The site on this HPt domain-containing protein poses a problem of mixed chemistry. Its helices expose aromatic and aliphatic side chains among acidic ones, so a binder has to cover greasy surface without burying carboxylates that lack a partner. None of the binders described here has been made or assayed, and their structures and binding effects are all predictions.

Target sequence: MKDMVDELPGLAKVRTRFLEMLVDRQALIAEHALSAWEGETLQDINGNLEAAKAILHQIAGTAGSLGFSDLGVAARSCESEVIAHLEGPDADLAICPGEIIYHMDLFVKQCEETLNTLA

Starting nanobody (VHH): QVQLVETGGGLVQPGGSLRLSCAASGFTVDDHFMGWARQVPGKGLEWVSRIMPGGLTSYQDSVKGRFTISRDNAKSTVYLQMNSLKPEDTAVYYCAKNDGYGRGGPILWGQGTQVTVSS

The predicted pose of the binder on its target:
């Protein structure tokens, strides 16, 4: 019965699909972070932050139950920072929130490390 | 004592290549936003390329595909590989360390190295 403590029915298949999707998801987050960081307009900055937030939300919602708790917590933290910025007083300014971009950069690195460890 | 020293500049024909080096002392290059900026004669300082602590890189549109930023933490060095050089790339190139989050924090500059692209 020890094997059932570590895995729910179908969990290995869902975990594998999560990792396959993470390859693309981390690359998209990286692209959006760079585009927001280099953005000159409110639309470029906030549009890319919104897109990154959506992907972070998907990771945060599933990673923990699939055995990637640290990654899920990190994704949630990044998502929460983006939400706070977009709902905060600076959202109407064309100002890139550099600390959030830095945390996304570190999150992408954590995704890469997770993928490399399981390869 | 924190210091940046650029080398590798010089005179080169259009289409040629140069590799700039930025020797850093007093800090770990992987822990900071690092980058290259240039000052074209008669114009202001403009960013050329940046590398974030997690490893994400960005480039000014006019140099994408031609320039590559990299770093070697063991050697405390940041590099700029410049290929397919054009006369408009003529400038003094500066290495930069940003203690903030890239777009508003304090910047330490090197003394610069001259790149001249002349037919």

Numbering is sequential along each chain, not by an antibody scheme, and substitutions are always in the binder. In the starting model, binder F33, R50, M52 and S58 gather around target W37. Binder F33 and P53 meet target Y102, while binder L56 rests on target L34.

## Mutant 1: M52→V/G55→Y/R103→N

M52→V/G55→Y/R103→N is strongly disfavored by the calculation relative to the start. Of the original residues, only M52 in CDR2 has steady contacts, with target W37 and I101. A shorter, branched valine may not reach them, but the mutant has no reliable pose and the three effects cannot be separated.

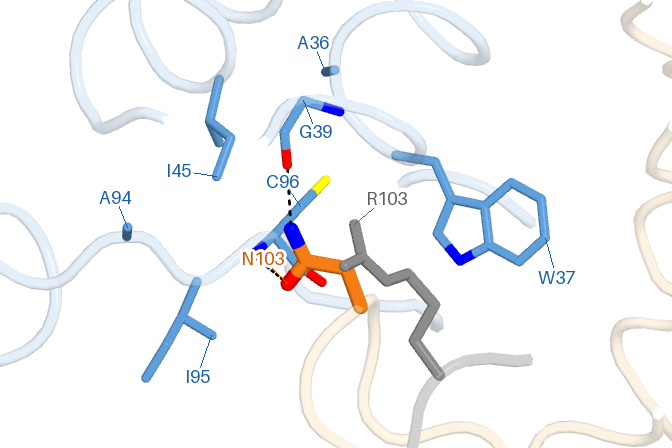
R103→N near target W37, I95 and C96, with the old side chain gray, the new one orange and target residues blue. Here and below, any dashes link polar atoms that lie close in one sampled model; the text counts only contacts that most of the models share.

## Mutant 2: G102→N

The calculation disfavors G102→N. This CDR3 glycine has no lasting contact with the target, and the mutant cannot be placed with confidence, so contacts do not explain the result. The loop may need glycine's small size or backbone freedom.

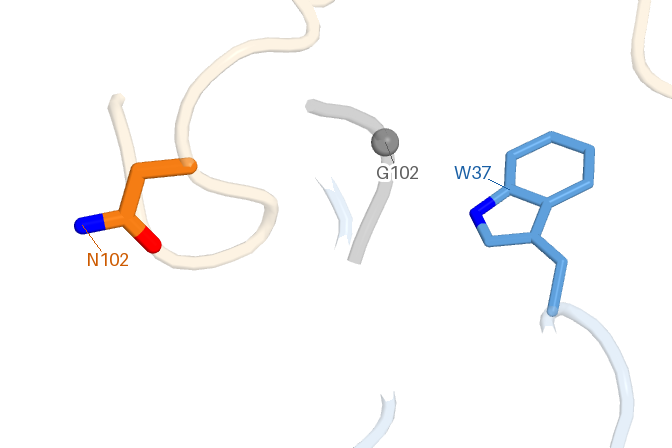
G102→N near target W37, laid onto the earlier design's pose.

## Mutant 3: Y59→R/Y101→K/G102→I

Y59→R/Y101→K/G102→I is also disfavored. In CDR3, Y101 lies against target E99, whereas the new lysine settles on target Y102 despite the acid on offer. Binder position 59 still only grazes target E38, and I102 finds no steady partner. Binder S58 also loses its packing against target W37 and E38, which may contribute.

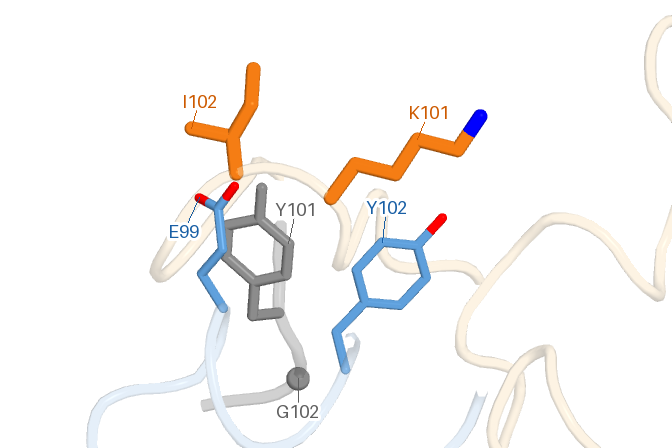
Y101→K/G102→I with target E99 and Y102, the old binder laid onto the new pose.

## Mutant 4: R103→Y

On its own, R103→Y is disfavored by the calculation. The CDR3 arginine has no stable partner at this stage, and the mutant's pose is uncertain. Losing a positive charge near an acidic surface is one possible cost.

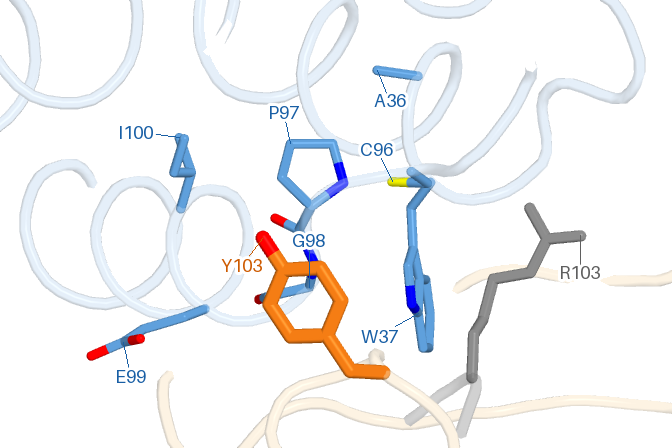
R103→Y near target W37, C96 and E99, laid onto the earlier design's pose.

## Mutant 5: G55→N/L56→W/R103→S

The calculation strongly disfavors G55→N/L56→W/R103→S. Binder L56 sits against target L34, where an indole may be too bulky. With no dependable pose, losing the glycine or arginine is an equally plausible cause.

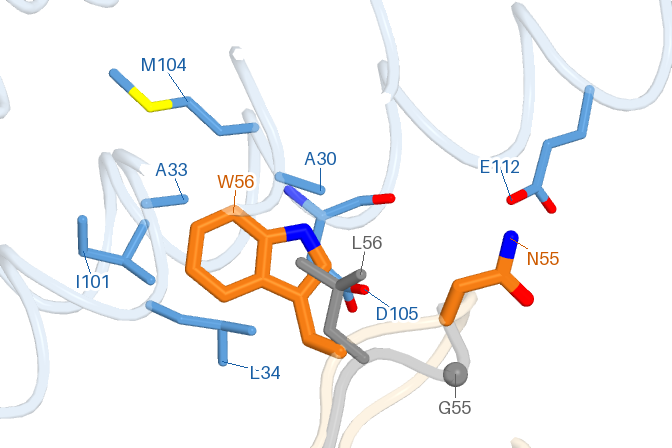
G55→N/L56→W near target A30, L34 and D105, laid onto the earlier design's pose.

## Mutant 6: M52→Y/G55→H/L56→H

M52→Y/G55→H/L56→H is heavily disfavored, leaving the start as the running best. Rigid, more polar rings replace the CDR2 side chains that cover target L34, W37 and I101. They may fit this nonpolar patch poorly, though no convincing pose emerges to show it.

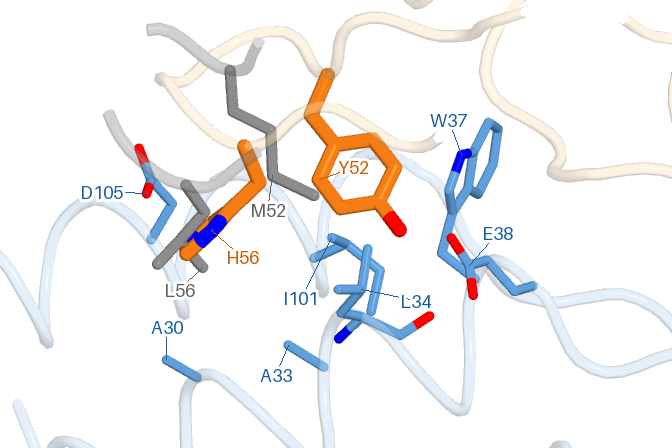
M52→Y/L56→H with target L34, W37 and I101.

## Mutant 7: P53→I/G54→S/N98→F

P53→I/G54→S/N98→F is favored by the calculation and becomes the running best. In CDR2, I53 keeps proline's contact with target Y102, adds L106 and makes a backbone hydrogen bond to D105. Binder G54 only brushes the target, but S54 bonds to target D105 through both backbone and hydroxyl, and touches V108. In CDR3, F98 reaches target W37, where asparagine has no steady contact.

The pose also shifts. Binder F33 gains target D105, binder R50 forms a salt bridge with target E38, and binder M52 trades target I101 for A33. Binder S58 gives up packing against target W37 and E38, and now lies on L34 with a hydrogen bond to E38. Donors for an acid and cover for an indole both make chemical sense, but this mutant cannot apportion the credit.

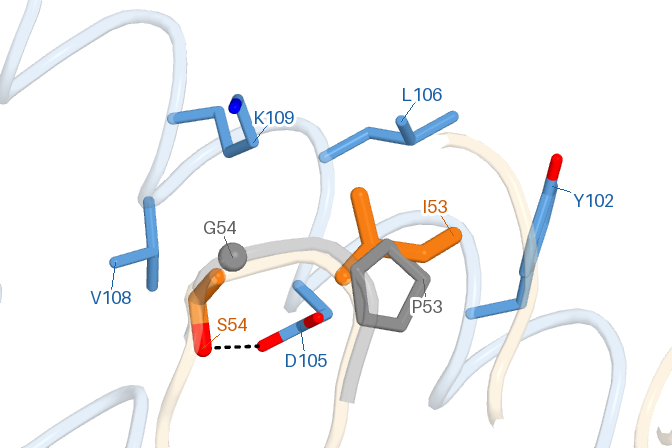
P53→I/G54→S with target Y102, D105, L106 and V108, the old binder laid onto the new pose.

## Mutant 8: R50→Y/S58→V/Y101→V

Against the new running best, R50→Y/S58→V/Y101→V is strongly disfavored. It removes both the salt bridge and the serine hydrogen bond to target E38, along with the ring lying on target E99. No trustworthy pose results, perhaps because E38 loses two polar partners at once.

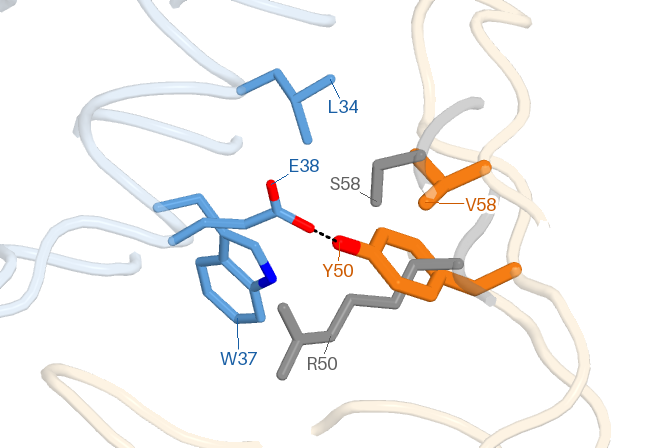
R50→Y/S58→V with target L34, W37 and E38.

## Mutant 9: F33→Y/S58→D/G100→N

The calculation disfavors F33→Y/S58→D/G100→N by a wide margin. F33 in CDR1 nestles among target W37, Y102 and D105, where an added hydroxyl may not fit. Aspartate at binder position 58 could repel target E38, while binder G100 only skims target Y102. The pose is unresolved, so the cause stays open.

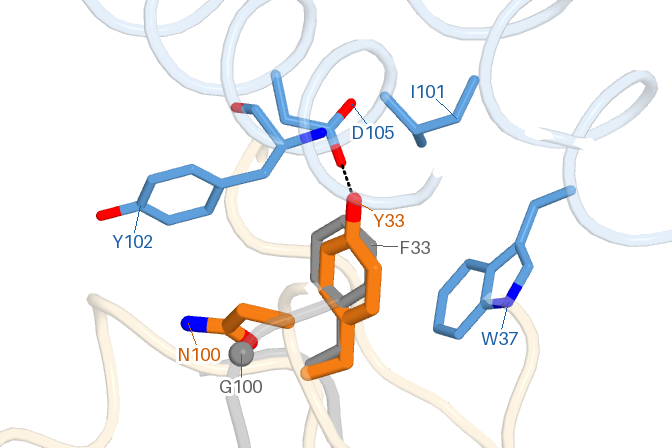
F33→Y/G100→N with target W37, Y102 and D105.

## Mutant 10: M52→K/Y101→N/R103→N

M52→K/Y101→N/R103→N is strongly disfavored by the calculation. Binder M52 touches target A33, L34 and D105, and lysine brings a charge into that partly nonpolar space. The asparagines replace the ring on target E99 and an arginine that now hydrogen-bonds to the backbone of target W37, E38 and G39. Any of these could account for the lack of a settled pose.

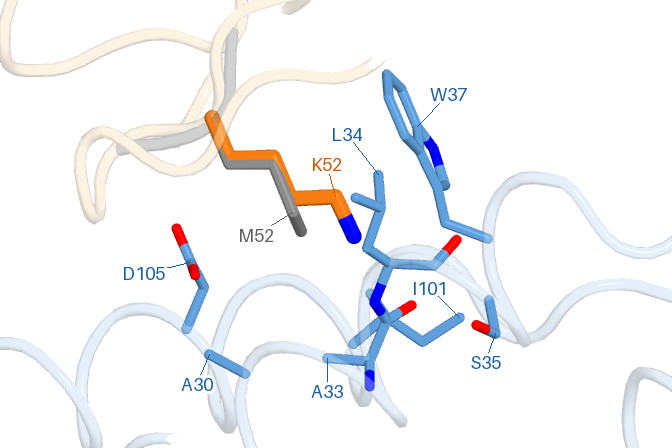
M52→K near target A33, L34 and D105, laid onto the earlier design's pose.

## Mutant 11: M52→W/I53→P/I107→T

M52→W/I53→P/I107→T is likewise heavily disfavored, and its pose is uncertain. Tryptophan may crowd target A33 and L34, and proline has no backbone NH to offer target D105. Binder I107 has no steady contact to lose.

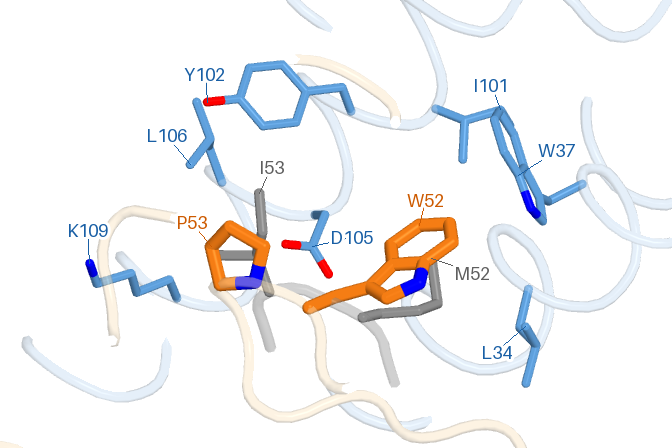
M52→W/I53→P with target L34, Y102 and D105.

## Mutant 12: T57→D

The calculation favors T57→D, which is carried forward. Threonine and aspartate alike only graze target L34 from this CDR2 position, so the contacts do not explain the gain.

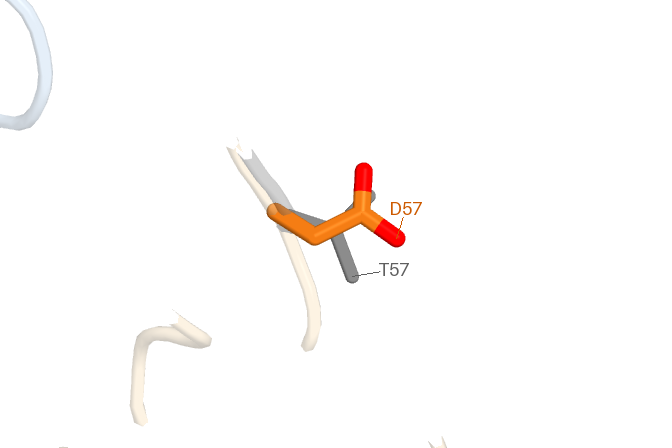
T57→D, with no target residue close enough to be drawn.

## Mutant 13: I53→P/S54→G/S58→Y

I53→P/S54→G/S58→Y is strongly disfavored. The two reversions strip away donors to target D105, and tyrosine puts a large ring where serine fits beside target L34 and E38. Either change could be responsible, as the mutant cannot be reliably placed.

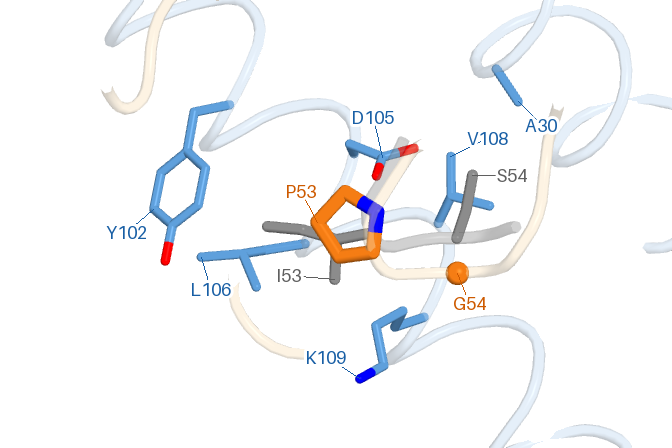
I53→P/S54→G near target Y102, D105 and V108, laid onto the earlier design's pose.

## Mutant 14: S54→R

S54→R alone is sharply disfavored by the calculation. Serine hydrogen-bonds to target D105 at close range and touches V108. Although arginine complements the acid's charge, it yields no credible pose, suggesting that it is too long for the space or is repelled by target K109.

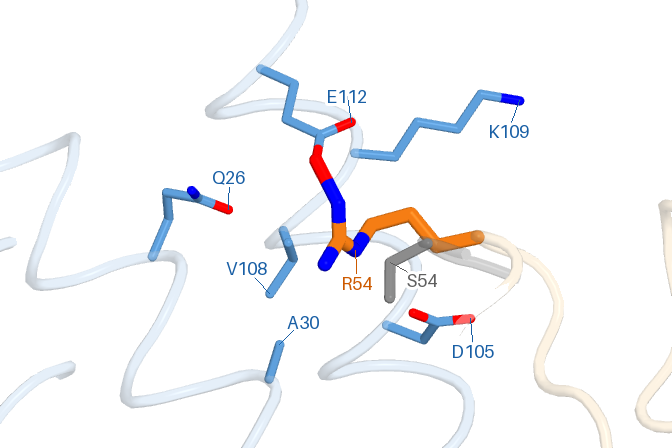
S54→R with target D105, V108 and K109.

## Mutant 15: M52→Q

The calculation strongly disfavors M52→Q. Glutamine is about as long as methionine but would present an amide to target A33 and L34, and the pose becomes uncertain. Together with the mutants containing valine, tyrosine, lysine and tryptophan here, this suggests a need for a long, flexible, nonpolar chain.

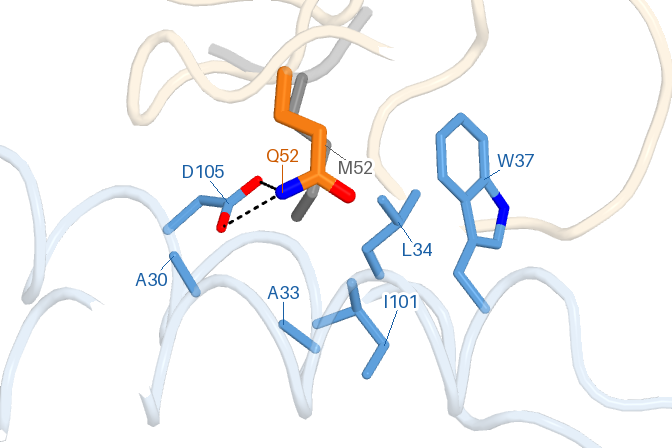
M52→Q with target A33, L34, W37 and D105.

## Mutant 16: S58→A

S58→A is disfavored by a large margin. Alanine loses the hydrogen bond to target E38 and keeps only slight contact with it and L34. Backbone hydrogen bonds appear from binder D31 to target Y102 and from binder G100 to target E99, but apparently do not make up for the missing hydroxyl.

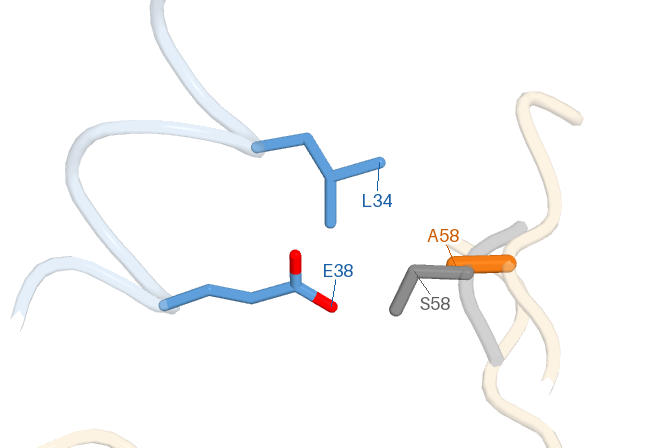
S58→A with target L34 and E38.

## Mutant 17: I107→V

I107→V is favored by the calculation and joins the running best. Neither side chain makes steady contact with the target from this CDR3 position. Elsewhere, binder M52 gains target A30 and W37, binder G104 makes a backbone hydrogen bond to target W37, and binder R103 leaves target C96. The effect is probably indirect, perhaps through how the loop settles.

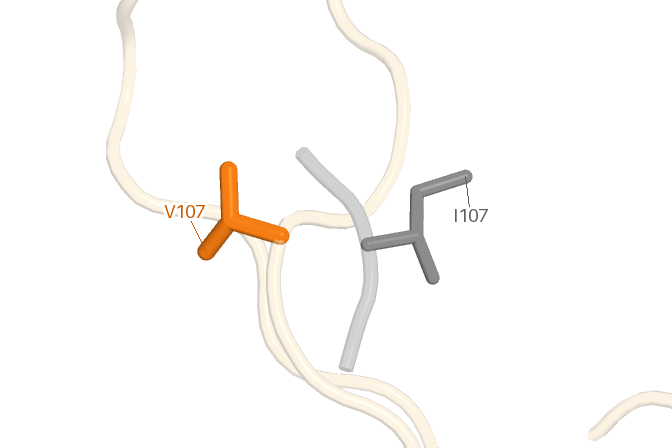
I107→V, with no target residue close enough to be drawn.

## Mutant 18: I53→P

Taken alone, I53→P is strongly disfavored. Isoleucine lies against target Y102, L106 and K109 and bonds through its backbone to D105. Proline has less reach, lacks the NH and constrains the loop, any of which could explain why no dependable pose is found.

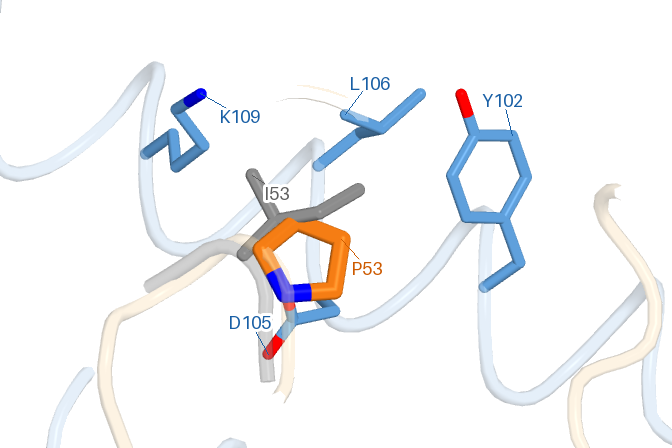
I53→P with target Y102, D105, L106 and K109.

## The resulting design

The overall best is mutant 17, carrying P53→I/G54→S/T57→D/N98→F/I107→V. The calculation strongly favors it over the start, and its predicted interface is moderately confident.

Final sequence: QVQLVETGGGLVQPGGSLRLSCAASGFTVDDHFMGWARQVPGKGLEWVSRIMISGLDSYQDSVKGRFTISRDNAKSTVYLQMNSLKPEDTAVYYCAKFDGYGRGGPVLWGQGTQVTVSS

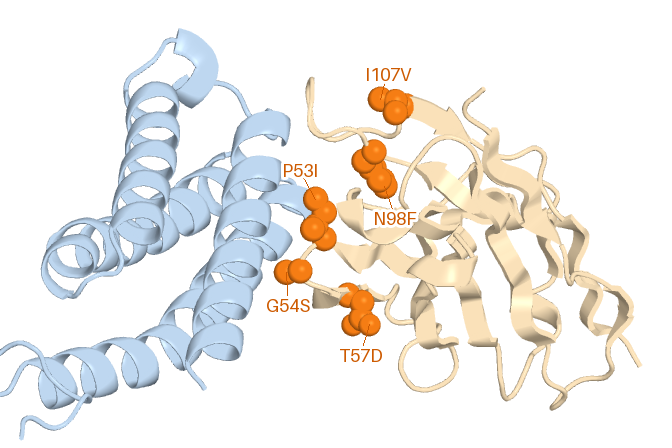
The whole final complex, with the target pale blue, the binder pale orange and side chains that differ from the start as orange spheres.

## What this target wants

The predictions favor a CDR2 that combines nonpolar cover with compact hydrogen-bond donors. Single substitutions support four binder positions: a flexible, nonpolar M52 against target A30, A33, L34 and W37; an aliphatic I53 on target Y102 and L106, with its backbone free to bond to D105; a small hydroxyl at S54 for target D105; and another at S58 for target E38.

In the final model, binder F33, R50 and F98 surround target W37, binder L56 covers target L34, and binder Y101 lies on target E99, though none is varied alone. Binder D57 and V107 are favored without clear direct contacts.

The predictions disfavor proline at binder position 53, arginine at 54, polar or bulky replacements at 52, and loss of the serine at 58. Every mutant that replaces binder G102 or R103 is also disfavored. Despite the site's acids, no mutant that introduces lysine or arginine is favored, so well-placed neutral donors look more promising than added positive charge.